Researcher: The target is a DUF3263 domain-containing protein from Kocuria, possibly just one domain of it.

Target sequence: MTTTTEEHPTALAGDAPDVLDEFERAMLDLEGQRFKYAGIKRDAITKLMVEHGYRDHSPDIRFYQILNTLIERPAAWEYAPALMKRLAEKRSL

Starting minibinder: EEEEEEEEEEETEEEREKRKKRRRERLQRFMEELLKNVAFKLTPGQLKEIKEALKTFVYSQADGEFEPDDEDDKEFVRRFIREFAASQ

Backbone model:
């Protein structure tokens, strides 16, 4: 009797390496960027979110909702560790 | 001569961070007050979700050389809470 402990395709959702997609990386790049004016940052946020399908659902609000979930992901810490440290420290205050 | 000397020196980083901290604290207090007004419409899990997302907004305030008017931030918070509550 041969017992096989091979990888199962269905395990990818739970055990697969956490990977940021292009959109998530762009969100972190944008949040880590320093803007001279707050209005310019909000315009850039809106443009990014609309480009990725959030036209009709308050794209500026949705950005912060998704950004908040990214702080919990190890892939975000690997991609932008300084940004994640900054956000996590400020969030605990 | 009675002119006040113009001290156009750049804010130190410490002064800037303190100003941003006070602004964030005012905005967070404003957020908490507004959330009390809609808490009856939300489950505890929904309240946690919106609080955490709003804290992320508060913490990501732009580090610009010009301090934006608190009213823009307050309008964002009002709209956020209103739209979240309406979607429940």
């Amino acid at each position: 009797m041969t017992t096989t402990t091979e990888e199962h395709p269905t395990a990818l959702a739970g055990d697969a390496p956490d990977v940021l997609d292009e959109f998530e990386r762009a969100m972190l790049d944008l949040e880590g960027q320093r803007f001279k004016y707050a209005g310019i940052k909000r315009d850039a946020i809106t443009k990014l979110m609309v480009e990725h399908g959030y036209r009709d659902h308050s794209p500026d609000i949705r950005f912060y909702q998704i950004l908040n979930t990214l702080i919990e992901r190890p892939a975000a810490w690997e991609y932008a560790p300084a940004l994640m440290k900054r956000l996590a420290e400020k969030r605990s205050l | 001569e009675e002119e006040e000397e113009e001290e156009e020196e750049e804010e130190t980083e410490e002064e800037r961070e303190k100003r941003k901290k006070r602004r964030r604290e005012r905005l967070q207090r404003f957020m908490e007050e507004l959330l009390k007004n809609v808490a009856f419409k939300l489950t505890p899990g929904q309240l946690k979700e919106i609080k955490e997302a709003l804290k992320t907004f508060v913490y990501s305030q732009a580090d610009g050389e010009f301090e934006p008017d608190d009213e823009d931030d307050k309008e964002f918070v009002r709209r956020f809470i209103r739209e979240f509550a309406a979607s429940q």

Modeller: All structures and outcomes here are computed predictions, untested by experiment.

Researcher: What does Phe66→Trp/Glu83→Met do to the binder?

Modeller: Predicted affinity is lower. The binder's loop residue Phe66 lies against target Lys36 and Tyr37, while Glu83, in helix 3, hydrogen-bonds to target Ser58. Tryptophan may be too bulky, and methionine cannot replace that bond, but the mutant has no reliable placement to show which matters.

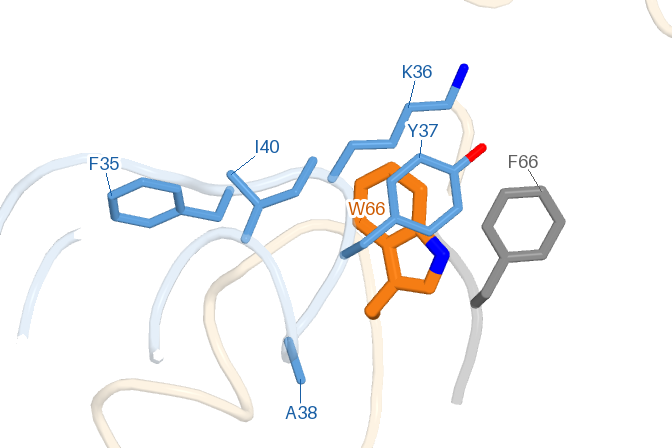
Phe66→Trp overlaid on the earlier pose near Lys36 and Tyr37, with the old side chain gray, the new orange and target residues blue. Dashes in these pictures mark polar contacts in a single prediction; a bond that most other predictions lack is treated as absent in the text.

Researcher: And Ser60→His/Phe80→Leu?

Modeller: The modelled interaction gets much weaker. Binder Ser60 only grazes target Glu31, Lys41 and Tyr64, whereas Phe80, in helix 3, rests on target Ile61 and Gln65. Histidine could crowd the loop and leucine offers less surface, though the mutant's position is uncertain.

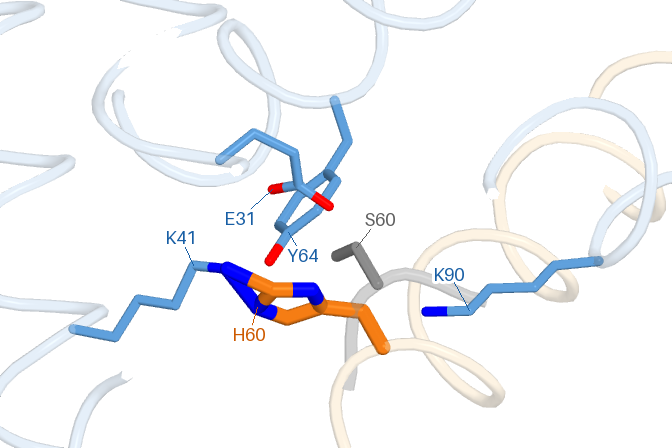
Ser60→His beside target Glu31, Lys41 and Tyr64.

Researcher: What about Phe57→Glu/Arg79→Tyr?

Modeller: It is far less likely to bind, by the model, and has no dependable pose. Glutamate puts a charge where Phe57, in binder helix 2, meets target Tyr64. Tyrosine removes the charge that lets Arg79 form a salt bridge with target Asp60. Either could be costly.

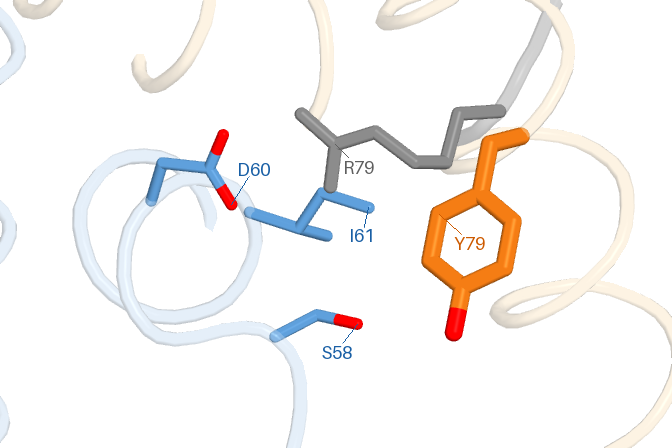
Arg79→Tyr overlaid on the earlier pose near target Asp60 and Ile61.

Researcher: Suppose the only substitution is Phe80→His.

Modeller: The modelled interface deteriorates, and the pose becomes uncertain. Histidine keeps a ring but is smaller and more polar, so it probably makes a poorer partner for the target's nonpolar Ile61.

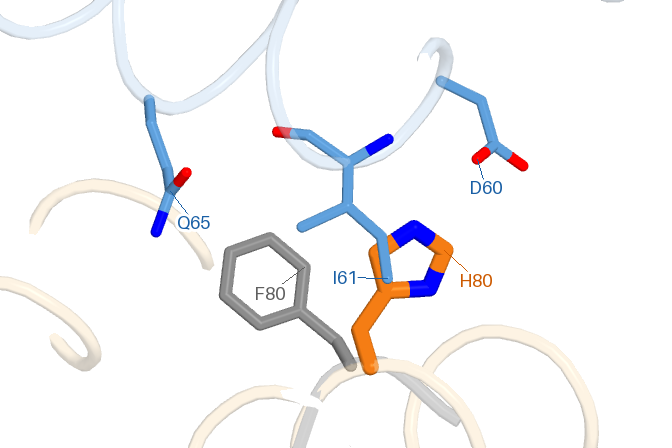
Phe80→His overlaid on the earlier pose near target Ile61 and Gln65.

Researcher: And Phe76→Met alone?

Modeller: Predicted affinity drops. From binder helix 3, Phe76 reaches target Arg42, Asp60, Ile61 and Tyr64. The mutant cannot be placed reliably, but I infer that a flexible chain fills this site less well than a flat ring.

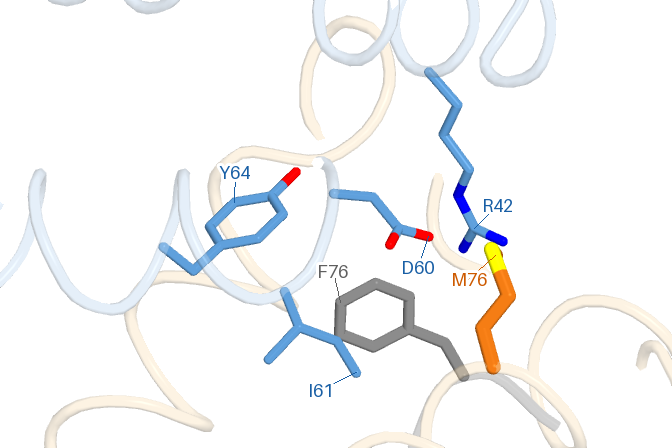
Phe76→Met overlaid on the earlier pose among target Arg42, Asp60, Ile61 and Tyr64.

Researcher: How does Lys51→Arg/Glu67→Leu fare?

Modeller: The modelled interaction gets stronger, and this mutant becomes the baseline. Neither binder position, 51 in helix 2 or 67 in the loop, keeps steady contact with the target before or after. Their contacts don't explain the gain.

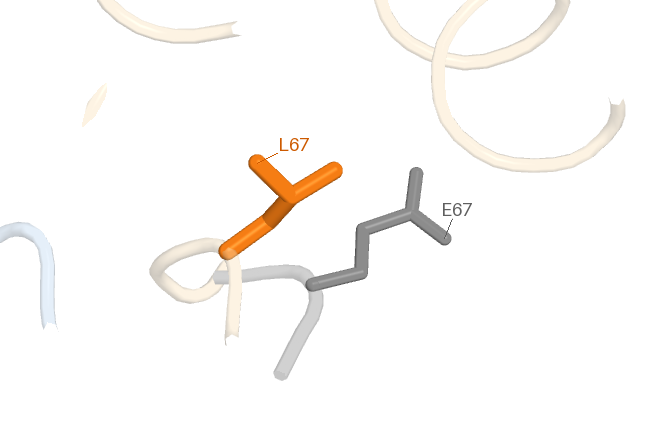
Glu67→Leu, with no target residue close enough to draw.

Researcher: From that baseline, what does Arg16→Phe/Phe76→Met give?

Modeller: Much lower predicted affinity, with no trustworthy pose. Replacing Arg16 in binder helix 1 removes a like charge near target Arg34, which might have helped. However, the mutant also loses the Phe76 ring, a change already unfavorable by itself.

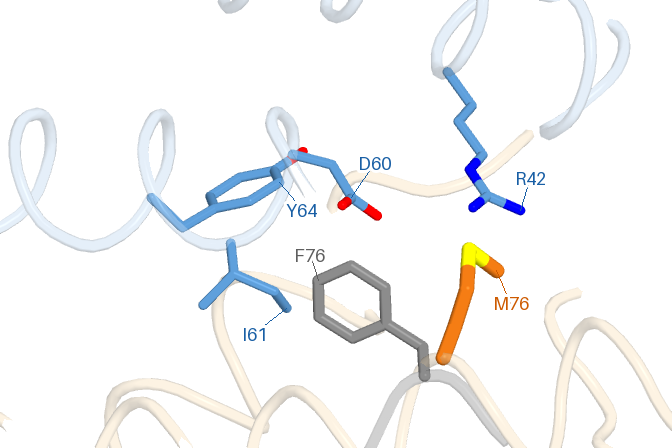
Phe76→Met near target Asp60, Ile61 and Tyr64.

Researcher: How about Phe57→Ala/Phe66→Leu?

Modeller: This one is less likely to bind, by the model. Binder Ala57 still touches target Tyr64, with less surface to offer. Leu66 keeps target Tyr37 but loses Phe66's contact and backbone hydrogen bond with Lys36. Binder Pro68 also leaves target Ala38, and new contacts, such as binder Phe80 with Tyr64, apparently fail to compensate.

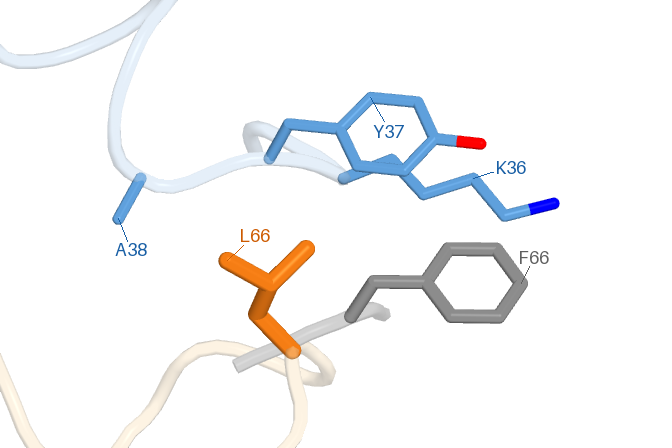
Phe66→Leu beside target Lys36, Tyr37 and Ala38.

Researcher: And Phe57→Leu/Phe84→Met?

Modeller: The modelled interface deteriorates sharply, leaving the pose unresolved. Binder Phe84, in helix 3, only brushes target Gln65, so I suspect the loss of Phe57's ring against target Tyr64, although the substitutions aren't separated.

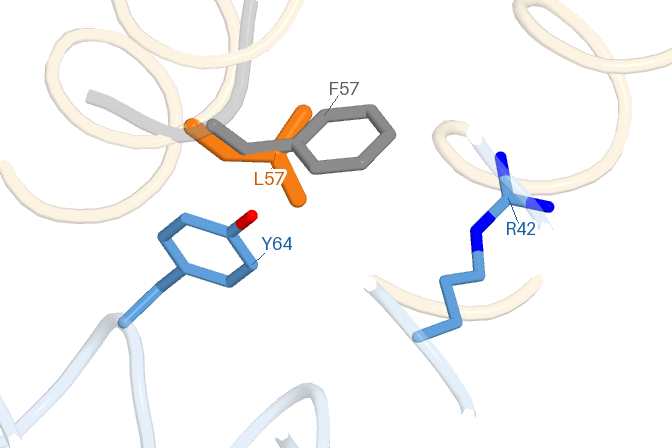
Phe57→Leu near target Arg42 and Tyr64.

Researcher: What happens with Gly64→Ser/Phe76→Leu?

Modeller: Predicted affinity falls steeply, and no credible pose emerges. Binder Gly64 skims target Phe35 and Lys36, and serine may restrict the loop there. Leucine, like methionine, may be a poor substitute for the ring against target Ile61 and Tyr64.

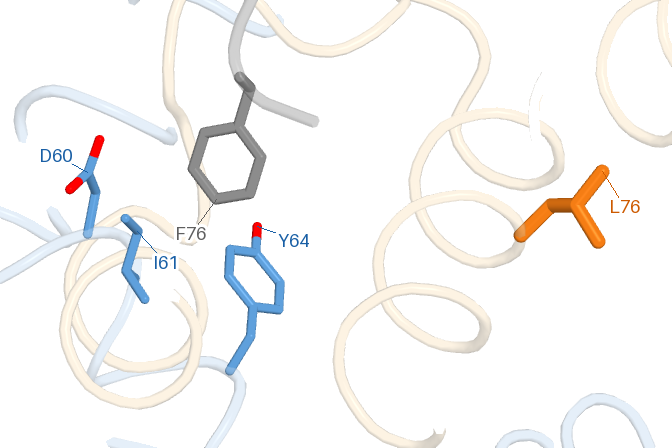
Phe76→Leu overlaid on the earlier pose near target Asp60, Ile61 and Tyr64.

Researcher: What of Phe57→Leu/Phe80→Leu?

Modeller: The modelled interaction is far weaker, and the placement doubtful. The binder gives up its rings against target Tyr64 and Ile61. Both positions stay hydrophobic, so shape and size seem to matter too.

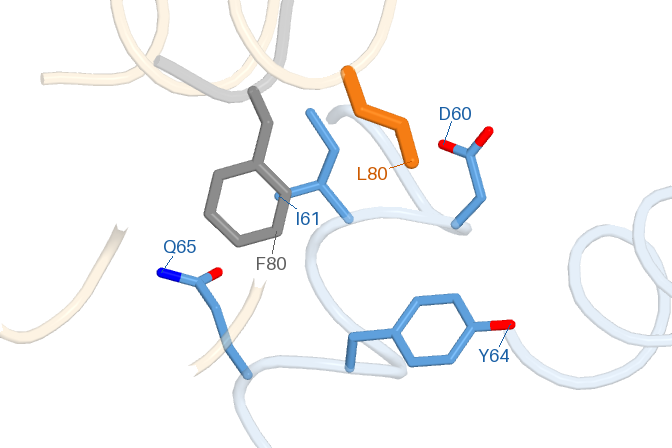
Phe80→Leu near target Ile61, Tyr64 and Gln65.

Researcher: And Phe80→Leu by itself?

Modeller: That too is much less likely to bind, by the model, with no settled pose. This substitution alone is enough for a large loss. With the histidine result, it suggests that target Ile61 and Gln65 favor a broad, nonpolar ring.

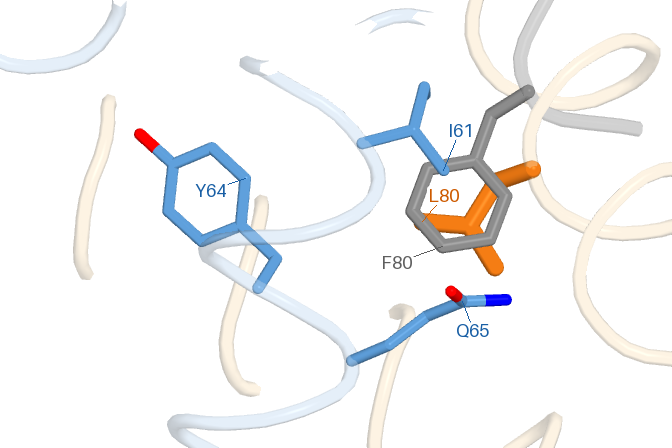
Phe80→Leu beside target Ile61 and Gln65.

Researcher: Where does Phe66→Val/Arg79→His lead?

Modeller: To a severely deteriorated modelled interface, without a reliable pose. Valine has less reach toward target Lys36 and Tyr37. Histidine, short and mostly neutral, is unlikely to preserve the salt bridge to target Asp60. Their shares of the loss are unknown.

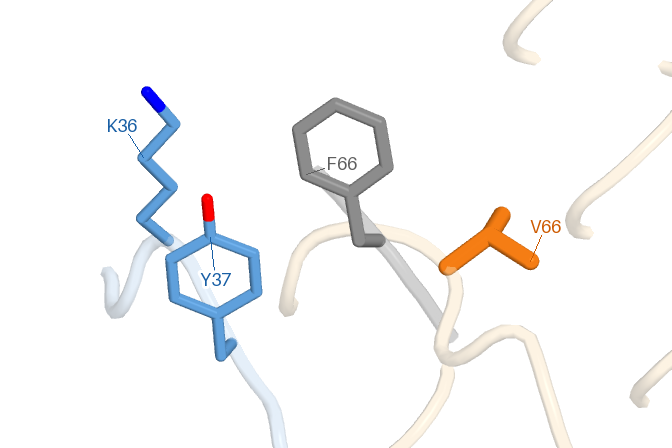
Phe66→Val near target Lys36 and Tyr37.

Researcher: What does Thr56→Leu do?

Modeller: Predicted affinity is higher, making this the new baseline. In binder helix 2, threonine touches target Leu67 and hydrogen-bonds to Asn68. Leucine gives up that bond but contacts both residues, plus Ile71, Leu87 and Arg91, probably filling a largely hydrophobic patch better. Binder Glu52 now hydrogen-bonds to Asn68, and Tyr59 gains a backbone hydrogen bond to target Lys90, although the loop loses contacts with target Lys36 and Tyr37.

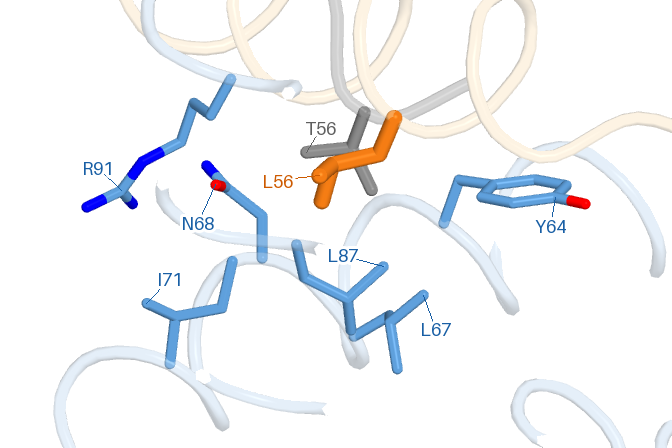
Thr56→Leu among target Leu67, Asn68, Ile71, Leu87 and Arg91.

Researcher: And Leu56→Ala/Ala62→Val?

Modeller: The modelled interaction weakens greatly. Binder Ala56 only grazes target Tyr64, Leu67 and Arg91, and Glu52's bond to target Asn68 disappears. In the binder loop, Val62 loses alanine's contacts with target Tyr37 and Ala38. Emptying the hydrophobic patch is a plausible cause, but valine may contribute.

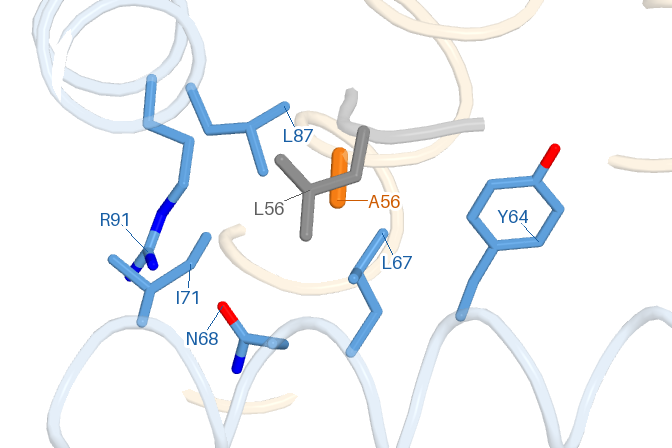
Leu56→Ala facing target Leu67, Ile71, Leu87 and Arg91.

Researcher: How does Gln61→Leu/Arg79→Gln compare?

Modeller: By the model, binding is far less likely. Binder Gln61 lightly touches target Ala38, Lys41, Arg42 and Tyr64, and Arg79 pairs with target Asp60. Neither replacement holds a steady contact. The pose shifts, and binder Ser60 trades its hydrogen bond with target Glu31 for one with Tyr64. Losing the salt bridge may be what lets it slip.

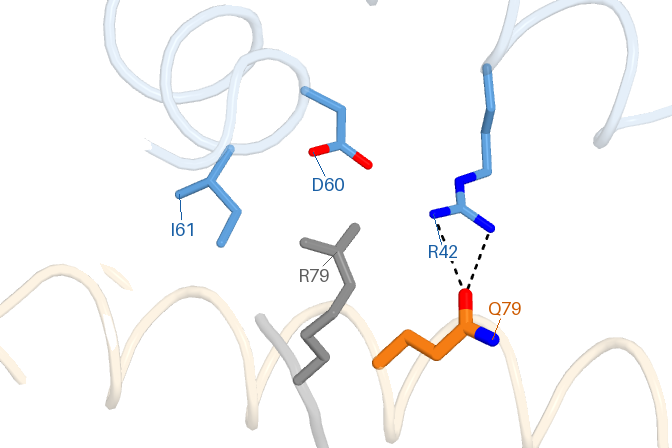
Arg79→Gln near target Asp60 and Ile61.

Researcher: What about Glu65→Lys/Asp72→Glu?

Modeller: The modelled interface improves, and both substitutions join the baseline. In the binder loop, Lys65 just brushes target Lys36, where glutamate had no steady contact. Position 72, in helix 3, has none with either side chain. Binder Phe66 regains target Tyr37, while Tyr59 loses its hydrogen bond to target Lys90. These small changes don't clearly explain the gain.

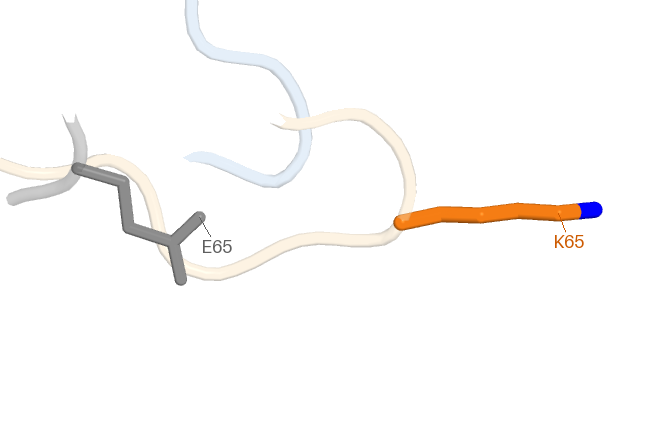
Glu65→Lys with the old binder overlaid on the new pose and no target residue close enough to draw.

Researcher: Which design is best overall?

Modeller: That last mutant, which carries Lys51→Arg/Thr56→Leu/Glu65→Lys/Glu67→Leu/Asp72→Glu. Its predicted affinity is far higher than the starting design's, and its interface is modelled with confidence.

Final sequence: EEEEEEEEEEETEEEREKRKKRRRERLQRFMEELLKNVAFKLTPGQLKEIREALKLFVYSQADGKFLPDDEEDKEFVRRFIREFAASQ

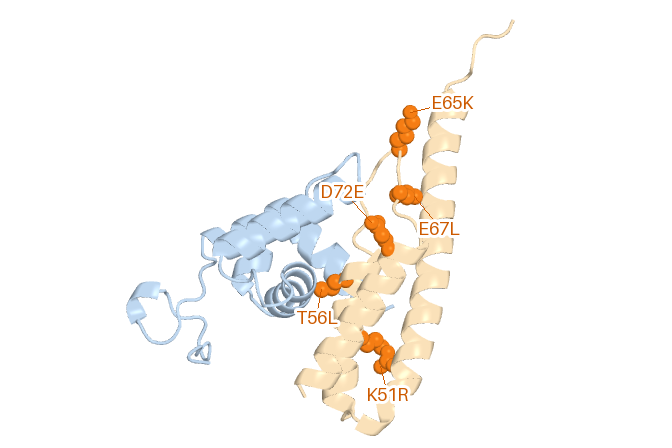
The final complex, with the target pale blue, the binder pale orange and side chains that differ from the start as orange spheres.

Researcher: So what does this target want from a binder?

Modeller: The predictions favor leucine at binder position 56, filling the patch around target Leu67, Ile71 and Leu87, and phenylalanines at 76 and 80 over target Ile61. Single substitutions support those choices. Paired ones suggest, less firmly, keeping binder Phe57 against target Tyr64, Phe66 against Tyr37 and the positive Arg79 opposite Asp60.

Around this core, the final model places binder Glu52, Asp63 and Asp73 in salt bridges with target Arg91, Arg34 and Arg42, respectively, and Glu83 in a hydrogen bond with Ser58. Small residues at binder loop positions 60, 62 and 64 look prudent, though none is changed alone. Above all, the predictions argue against shrinking Leu56, removing the charge at 79, or trading the interface phenylalanines for smaller, more flexible or more polar side chains.